A binder for this site on the enamine deaminase RidA must satisfy the backbone hydrogen-bonding groups of an exposed strand while accommodating charged side chains of both signs and nonpolar patches on neighboring helices and loops.

Target sequence: MTMKISRFNPDQLHETPGYHHVTVVTPGRMAFLAGQCPLDRTGALVGPDDLDAQIDQVAANALTALTAIGAQPKHVVRSVIYVVSQNREELAHAWRRLNDSVIGPAFTTASTLLGVAQLGFSGQLVEVDLTAALPD

Starting minibinder, 88 residues: GIIYVIYKDEKGIIVYFKLEREGDRITARQEFYAEDPFYNPSRESKKYAKEVVEEEYGVDASEYRLNLNVELYDDDYIVAKATLIKRR

Predicted structure:
Amino acid sequence: MTMKISRFNPDQLHETPGYHHVTVVTPGRMAFLAGQCPLDRTGALVGPDDLDAQIDQVAANALTALTAIGAQPKHVVRSVIYVVSQNREELAHAWRRLNDSVIGPAFTTASTLLGVAQLGFSGQLVEVDLTAALPD
Amino acid sequence: GIIYVIYKDEKGIIVYFKLEREGDRITARQEFYAEDPFYNPSRESKKYAKEVVEEEYGVDASEYRLNLNVELYDDDYIVAKATLIKRR
Repeated sequence: MTMKISRFNPDQLHETPGYHHVTVVTPGRMAFLAGQCPLDRTGALVGPDDLDAQIDQVAANALTALTAIGAQPKHVVRSVIYVVSQNREELAHAWRRLNDSVIGPAFTTASTLLGVAQLGFSGQLVEVDLTAALPD
Repeated sequence: GIIYVIYKDEKGIIVYFKLEREGDRITARQEFYAEDPFYNPSRESKKYAKEVVEEEYGVDASEYRLNLNVELYDDDYIVAKATLIKRR
């Protein structure tokens, strides 16, 4: 079956800053990525106290994971962004930087952005959770 | 009536448009192959639609609410429909 990903915004819902309210996917293989963290290959945190550096590393790690399974950012059908922050302006900044990153197309789909109190690794400020539909 | 337009962006991407206008409502259906692995429909297809609609109808797209619906197929084929409705 040919893969088809439909992204749409019902007229009755608010205008969005790049994401779509609804993503619908034809039946097929799906990949569920673990939340990507700002660690390098050795497991060391990249960019302590530097949100932008951590975002860039998370984007690179997510792209590596997608590439390994034969997917591209445009095949992402669900994304969740977690940011350690109580500041809405910082959340908006993270949204913009991720949209400008090497995985920017991943945020055109059904997307959620959350400020959280903590993430799992010491010093971790950002995590991105992606689900992709695999082309075939 | 229906207007057919061939649009070329600054990178040489060729986009085929079908435009229709009915009062305060403009629809702009675009079709193309998005071979760029970094293609972003919320930026690029929205930009293409705004530019074409402004050129062909002489309108200011910022006066319209733009709703973009996008379909992506296996072979990087894109069908995107922008619906522009004039803001009150």

All structures and binding effects described here are computed predictions, not experimental observations.

Initially, the binder's fourth strand pairs with target Ile5 and Arg7, while its first helix and the preceding loop lie against the target near Gln72, Pro105 and Thr108. Each design is built from, and compared with, the baseline, meaning the best design so far. Replacements are always in the binder.

## Design 1: Tyr39Phe and Asn69Arg

Loop residue Tyr39 grazes target Pro105, while strand residue Asn69 rests on target Phe8 and hydrogen-bonds to the backbone of target Asn9. Replacing them with Phe and Arg is predicted to be favorable for binding, and this design becomes the baseline.

Arg69 keeps the Phe8 contact without the hydrogen bond, and Phe39 brushes target Lys74 as well as Pro105. Binder Pro41 shifts onto target Lys74, and binder Ser42 onto target Thr108. This reseating of the helix may explain the gain, but neither replacement can be credited alone.

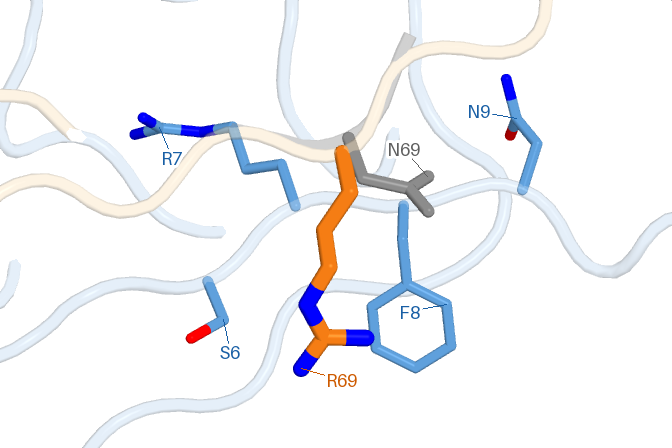
Asn69Arg beside target Ser6, Arg7, Phe8 and Asn9, with the old side chain gray, the new one orange and target residues blue. Each close-up shows one of several predicted models, with close polar atoms joined by dashes; the description keeps to bonds found in a majority of the models.

## Design 2: Pro41Val and Asp76Glu

Both original residues meet target Lys74, Pro41 by packing from the first helix and Asp76 through a salt bridge from the fifth strand. The computed result is much weaker binding.

Val41 finds no stable contact, Glu76 scarcely reaches the lysine, and the backbone of binder Asp36 loses its hydrogen bond to it. Conserving charge and nonpolar character apparently does not conserve the fit.

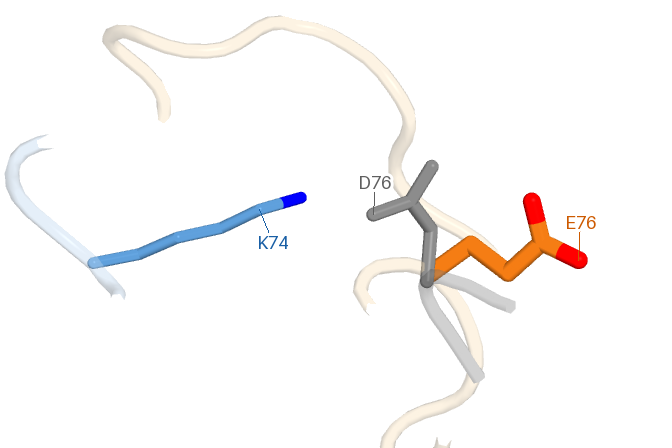
Asp76Glu beside target Lys74.

## Design 3: Pro41Ala and Asp74Glu

Pro41 lies against target Lys74. Loop residue Asp74 touches target Thr2, hydrogen-bonds to the target's Met3 backbone and sits near the like charge of target Asp136. The predicted consequence is greatly weakened binding.

Glu74 retains the hydrogen bonds and adds contact with target Pro135, but Ala41 disengages. Binder Asp36 and Asn40 lose their contacts, as they do with Val41, suggesting that proline's rigid ring organizes the preceding loop.

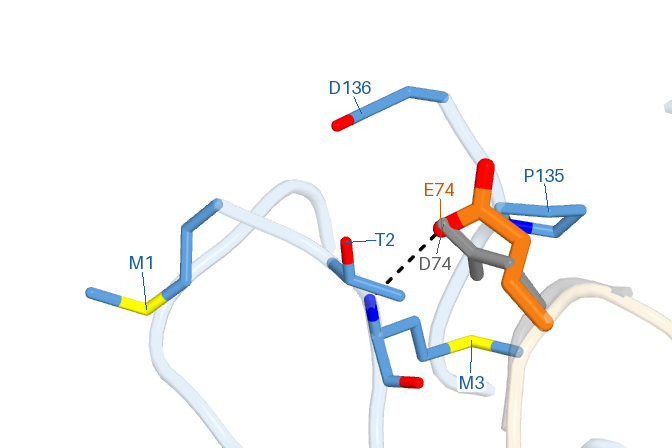
Asp74Glu with target Met1, Thr2, Met3, Pro135 and Asp136.

## Design 4: Arg65Ile and Leu72Phe

On the pairing strand, Arg65 contacts target Glu15 and hydrogen-bonds to the target's Leu13 backbone. Leu72 pairs with target Ile5 and packs against it and target Lys74. Upon replacement, the complex is expected to form far less readily.

No reliable bound arrangement emerges, so new contacts cannot be assigned. Removing a polar anchor at one end of the strand while adding bulk at the other may unsettle the pairing.

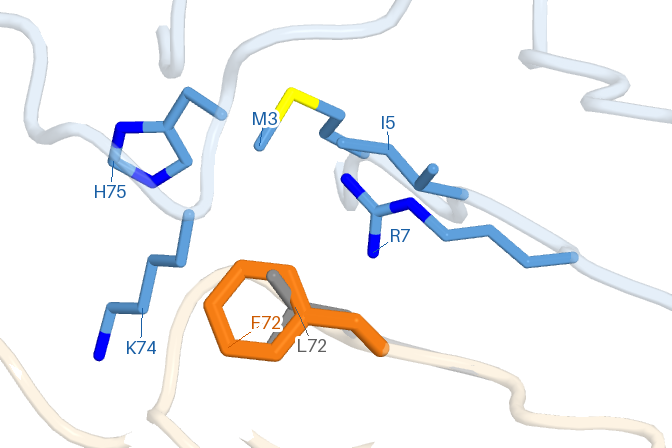
Leu72Phe with target Met3, Ile5, Arg7, Lys74 and His75.

## Design 5: Glu35Met and Phe39Val

In the loop before the helix, Glu35 has no lasting target contact, and Phe39 lightly touches target Lys74 and Pro105. The pair of replacements is predicted to be unfavorable for binding.

Met35 only grazes target Gln72, and Val39 only Pro105. Binder Asp36 loses its hydrogen bond, and binder Glu71 its salt bridge to target Lys4. These loop positions may matter more through conformation than through direct contact.

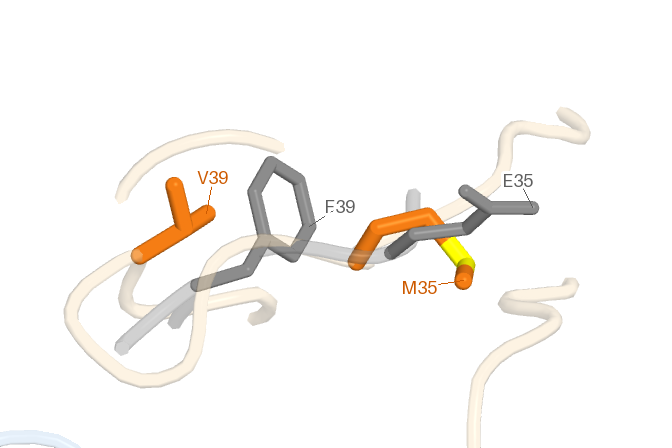
Phe39Val and Glu35Met, with no target residue near enough to draw.

## Design 6: Asn40Ile and Asp76Arg

Loop residue Asn40 rests on target Pro105, and Asp76 pairs its charge with target Lys74. Much weaker binding is computed for these replacements.

Ile40 still meets Pro105, but Arg76 cannot form the salt bridge, and binder Asp36, Pro41 and Ser42 lose contacts. Repulsion from the lysine, an altered entry into the helix, or both could be responsible.

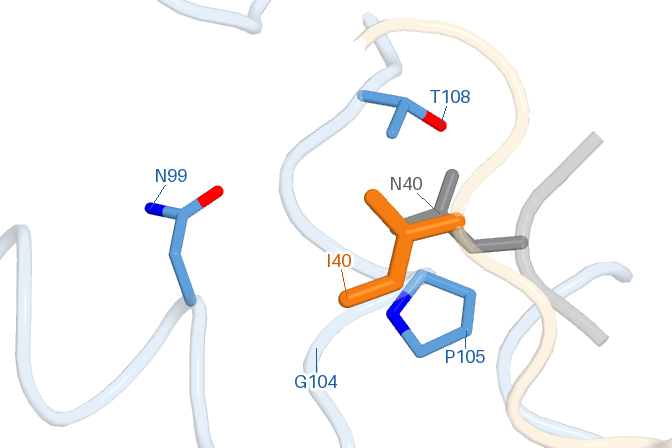
Asn40Ile with target Asn99, Gly104, Pro105 and Thr108.

## Design 7: Val70Ala and Arg87His

Val70 pairs backbone to backbone with target Arg7, while Arg87, near the binder's C-terminus, forms a salt bridge with target Glu15. The modelled consequence is severely weakened binding.

Ala70 preserves the backbone bond, but His87 hardly reaches Glu15. Histidine is shorter than arginine and mostly uncharged, and alanine favors strands less than valine does, so either replacement could contribute.

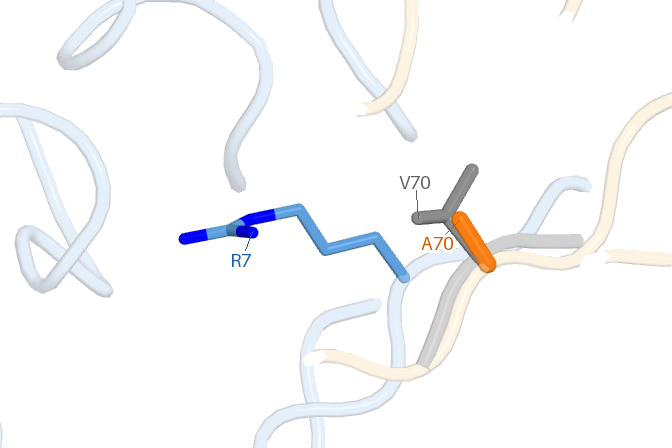
Val70Ala beside target Arg7.

## Design 8: Phe38Trp and Tyr73Ile

Loop residue Phe38 lies against target Leu63, and strand residue Tyr73 against target Lys4. With both replaced, the complex is predicted to form much less readily.

Trp38 reaches target Pro73 as well as Leu63, and Ile73 still touches Lys4. These contacts do not explain the loss, although the disappearance of binder Asp36's hydrogen bond hints at a displaced loop.

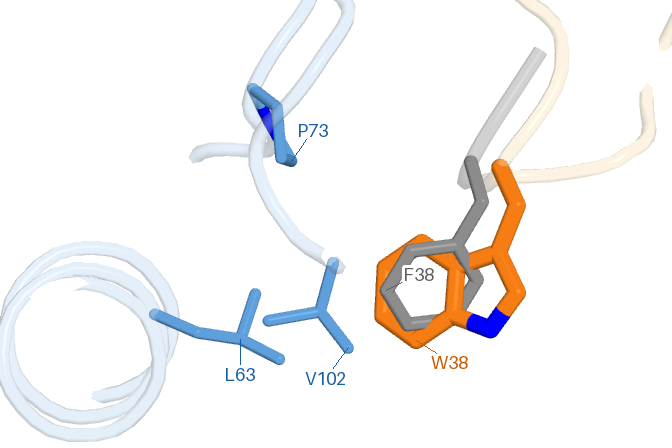
Phe38Trp with target Leu63, Pro73 and Val102.

## Design 9: Phe38Met and Arg87Met

Phe38 supplies nonpolar contact with target Leu63, and Arg87 a countercharge for target Glu15. Methionine at both positions is predicted to be strongly unfavorable for binding.

Met38 meets target Val102 instead, and Met87 has no steady partner. Binder Arg65 gains a salt bridge to Glu15, as it also does in design 7, but this appears insufficient to offset the combined loss of ring and charge.

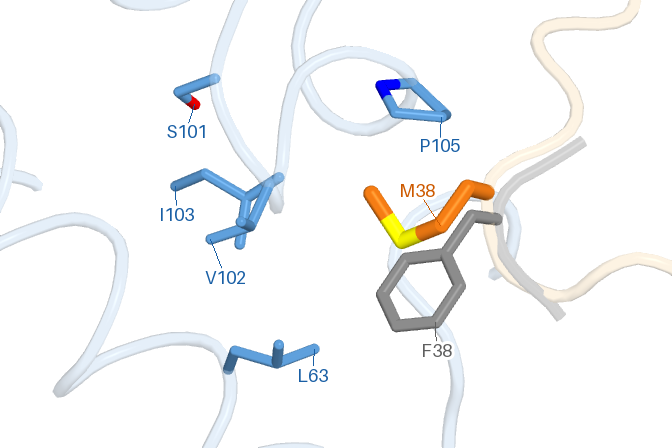
Phe38Met with target Leu63, Ser101, Val102, Ile103 and Pro105.

## Design 10: Ser42Ala and Glu55Lys

Both positions belong to the first helix, where Ser42 touches target Thr108 and Glu55 makes no persistent target contact. The computed result is tighter binding, and both replacements enter the baseline.

Ala42 stays against Thr108, and Lys55 remains unengaged. Binder Val70, Tyr73 and Asp74 gain contacts with target Arg7, Thr2 and His75, respectively, while some others lapse. Alanine favors helices and may suit threonine's methyl group, but its effect cannot be separated from the charge reversal.

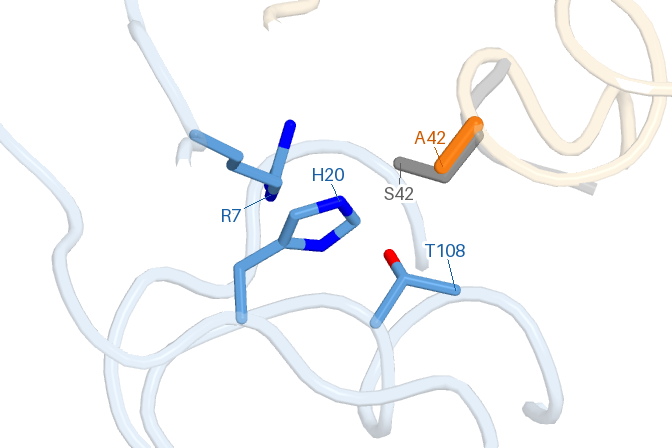
Ser42Ala with target Arg7, His20 and Thr108.

## Design 11: Glu71Thr and Asp75Asn

Strand residue Glu71 touches target Ser6 and forms a salt bridge with target Lys4. In the new baseline, loop residue Asp75 hydrogen-bonds to target His75 and, through its backbone, to target Lys74. The expected consequence of replacing both is weakened binding.

Thr71 trades the salt bridge for a hydrogen bond to Ser6, and Asn75 disengages. Removing two carboxylates probably lessens complementarity with this basic region.

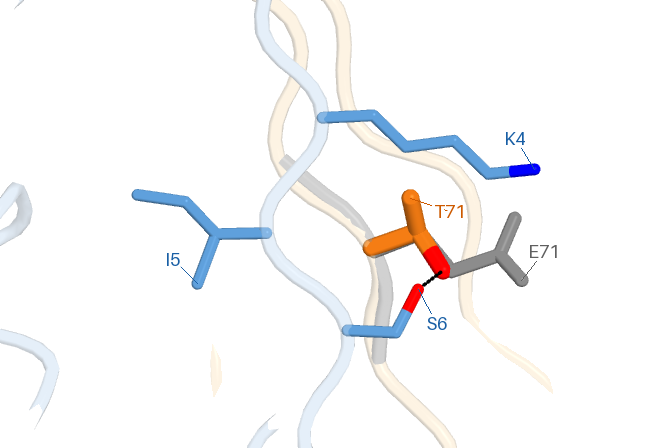
Glu71Thr with target Lys4, Ile5 and Ser6.

## Design 12: Lys11Arg and Glu44Asp

Neither loop residue Lys11 nor helix residue Glu44 consistently touches the target. Upon these charge-conserving replacements, the modelled complex forms far less readily.

The new side chains also lack partners, so direct contacts offer no explanation. Binder Asp36, Phe38 and Pro41 lose contacts, however, possibly because aspartate, a poorer helix former than glutamate, disturbs the helix and adjoining loop.

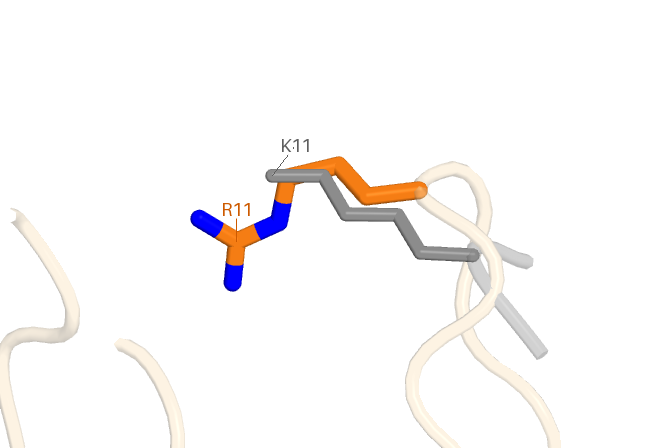
Lys11Arg, with no target residue within drawing range.

## Design 13: Glu44Asp and Asp75Asn

Glu44 has no stable partner on the target, whereas Asp75 engages target Lys74 and His75. Combining these replacements is predicted to be highly unfavorable for binding.

Neither new residue holds a target contact, and binder Asp36 and Asp74 lose backbone hydrogen bonds. Both designs containing Asp44 fare very poorly, consistent with a structural cost in the helix, although that replacement is never tested alone.

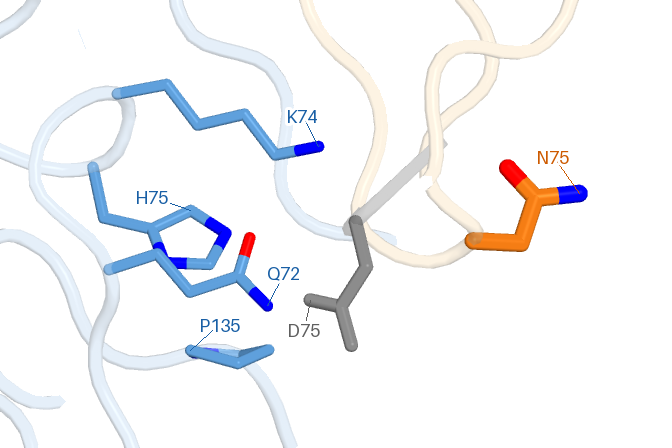
Asp75Asn with target Gln72, Lys74, His75 and Pro135.

## Design 14: Glu71Lys and Leu72Thr

Glu71 balances the charge of target Lys4, and its neighbor Leu72 nestles against target Ile5 and Lys74. Far weaker binding is computed for the replacements.

The binder's placement is too uncertain to describe contacts. Plausibly, Lys71 repels Lys4, while the smaller, more polar Thr72 cannot reproduce leucine's fit.

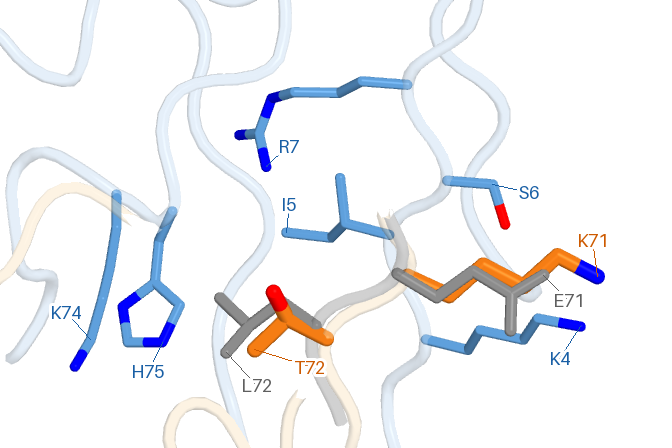
Leu72Thr and Glu71Lys, superimposed on the baseline's pose, with target Lys4, Ile5, Ser6, Arg7, Lys74 and His75.

## Design 15: Arg65Asp and Asn67Tyr

Arg65 bonds to the target's Leu13 backbone and now forms a salt bridge with target Glu15. Further along the strand, Asn67 hydrogen-bonds to target Asp11 and the target's Asn9 backbone. The predicted consequence is sharply weakened binding.

Asp65 puts a negative charge beside Glu15, Tyr67 merely rests on Asp11, and binder Arg87 loses its salt bridge. This acidic loop seems to prefer positive charge and well-placed hydrogen-bond donors.

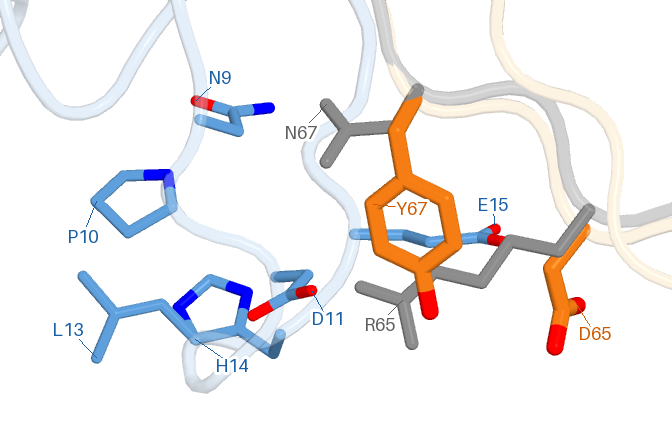
Arg65Asp and Asn67Tyr with target Asn9, Pro10, Asp11, Leu13, His14 and Glu15.

## Design 16: Phe39Met and Leu72Phe

Phe39 skims target Lys74 and Pro105, while Leu72 contacts target Ile5 and Lys74. After replacement, the complex is expected to form much less readily.

Met39 brushes only Pro105. Phe72 keeps leucine's contacts and adds target Arg7, yet binder Asp36, Asp74 and Asp75 lose backbone hydrogen bonds to target Lys74 or His75. Together with design 4, this suggests that the ring fits poorly, though both designs carry a second replacement.

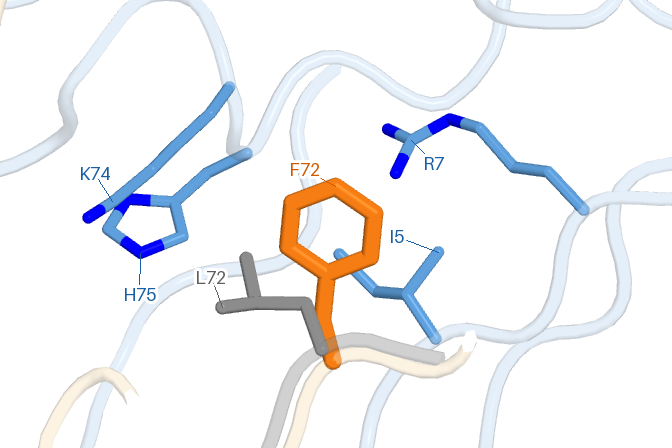
Leu72Phe with target Ile5, Arg7, Lys74 and His75.

## Design 17: Arg69Asn and Asp75Asn

Arg69, which here reverts to the starting residue, lies on target Phe8, and Asp75 bonds to target Lys74 and His75. The combination is predicted to be unfavorable for binding.

Asn69 keeps the Phe8 contact and recovers its hydrogen bond to target Asn9, but Asn75 again disengages. Every design containing Asn75 falls below its baseline, which implicates the lost carboxylate without establishing the separate value of Arg69.

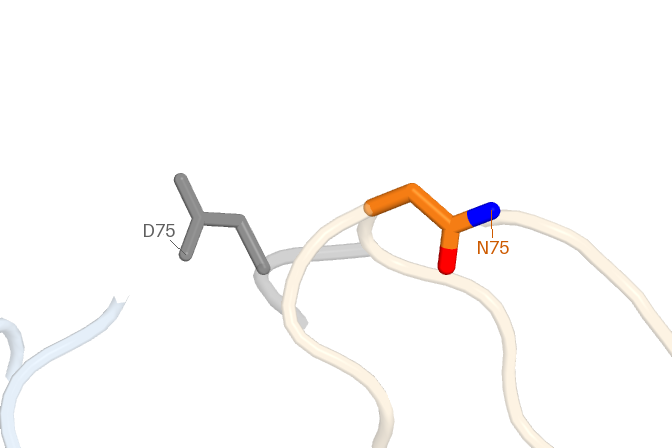
Asp75Asn, with the baseline binder superimposed on the new pose and no target residue close enough to draw.

## What the target asks of a binder

The best design overall is design 10, which carries Tyr39Phe, Ser42Ala, Glu55Lys and Asn69Arg. It is predicted to bind far better than the starting design, and its interface is modelled with confidence.

Final sequence: GIIYVIYKDEKGIIVYFKLEREGDRITARQEFYAEDPFFNPARESKKYAKEVVEKEYGVDASEYRLNLRVELYDDDYIVAKATLIKRR

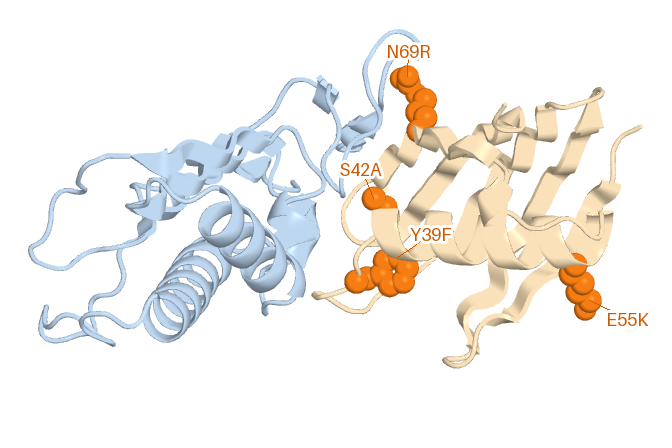
The final complex, with the target pale blue, the binder pale orange and side chains that differ from the start as orange spheres.

The predictions favor a binder strand that pairs with the target backbone through Val70 and Leu72, extended by loop residue Asp74, with side chains matching the local charge. At the target's acidic loop, binder Arg65 and Arg87 complement Glu15, and binder Asn67 donates hydrogen bonds. In the basic region, binder Glu71 meets target Lys4 and binder Asp75 meets target His75. Binder Arg69 and Tyr73 add packing against target Phe8 and Lys4, respectively.

On the binder's second contact surface, the predictions favor phenylalanines at 38 and 39, a rigid Pro41 and a small Ala42. These accompany a backbone hydrogen bond from binder Asp36 to target Lys74 that many poorer designs lose.

Because replacements come in pairs, each individual preference remains an inference. Within that limit, the predictions favor keeping the matched charges and avoiding aromatic or small polar residues at binder position 72, aspartate at 44 and asparagine at 75. Even conservative replacements away from the interface warrant caution, since preserving the shape of the binder's loop and helix appears to matter more than adding a contact.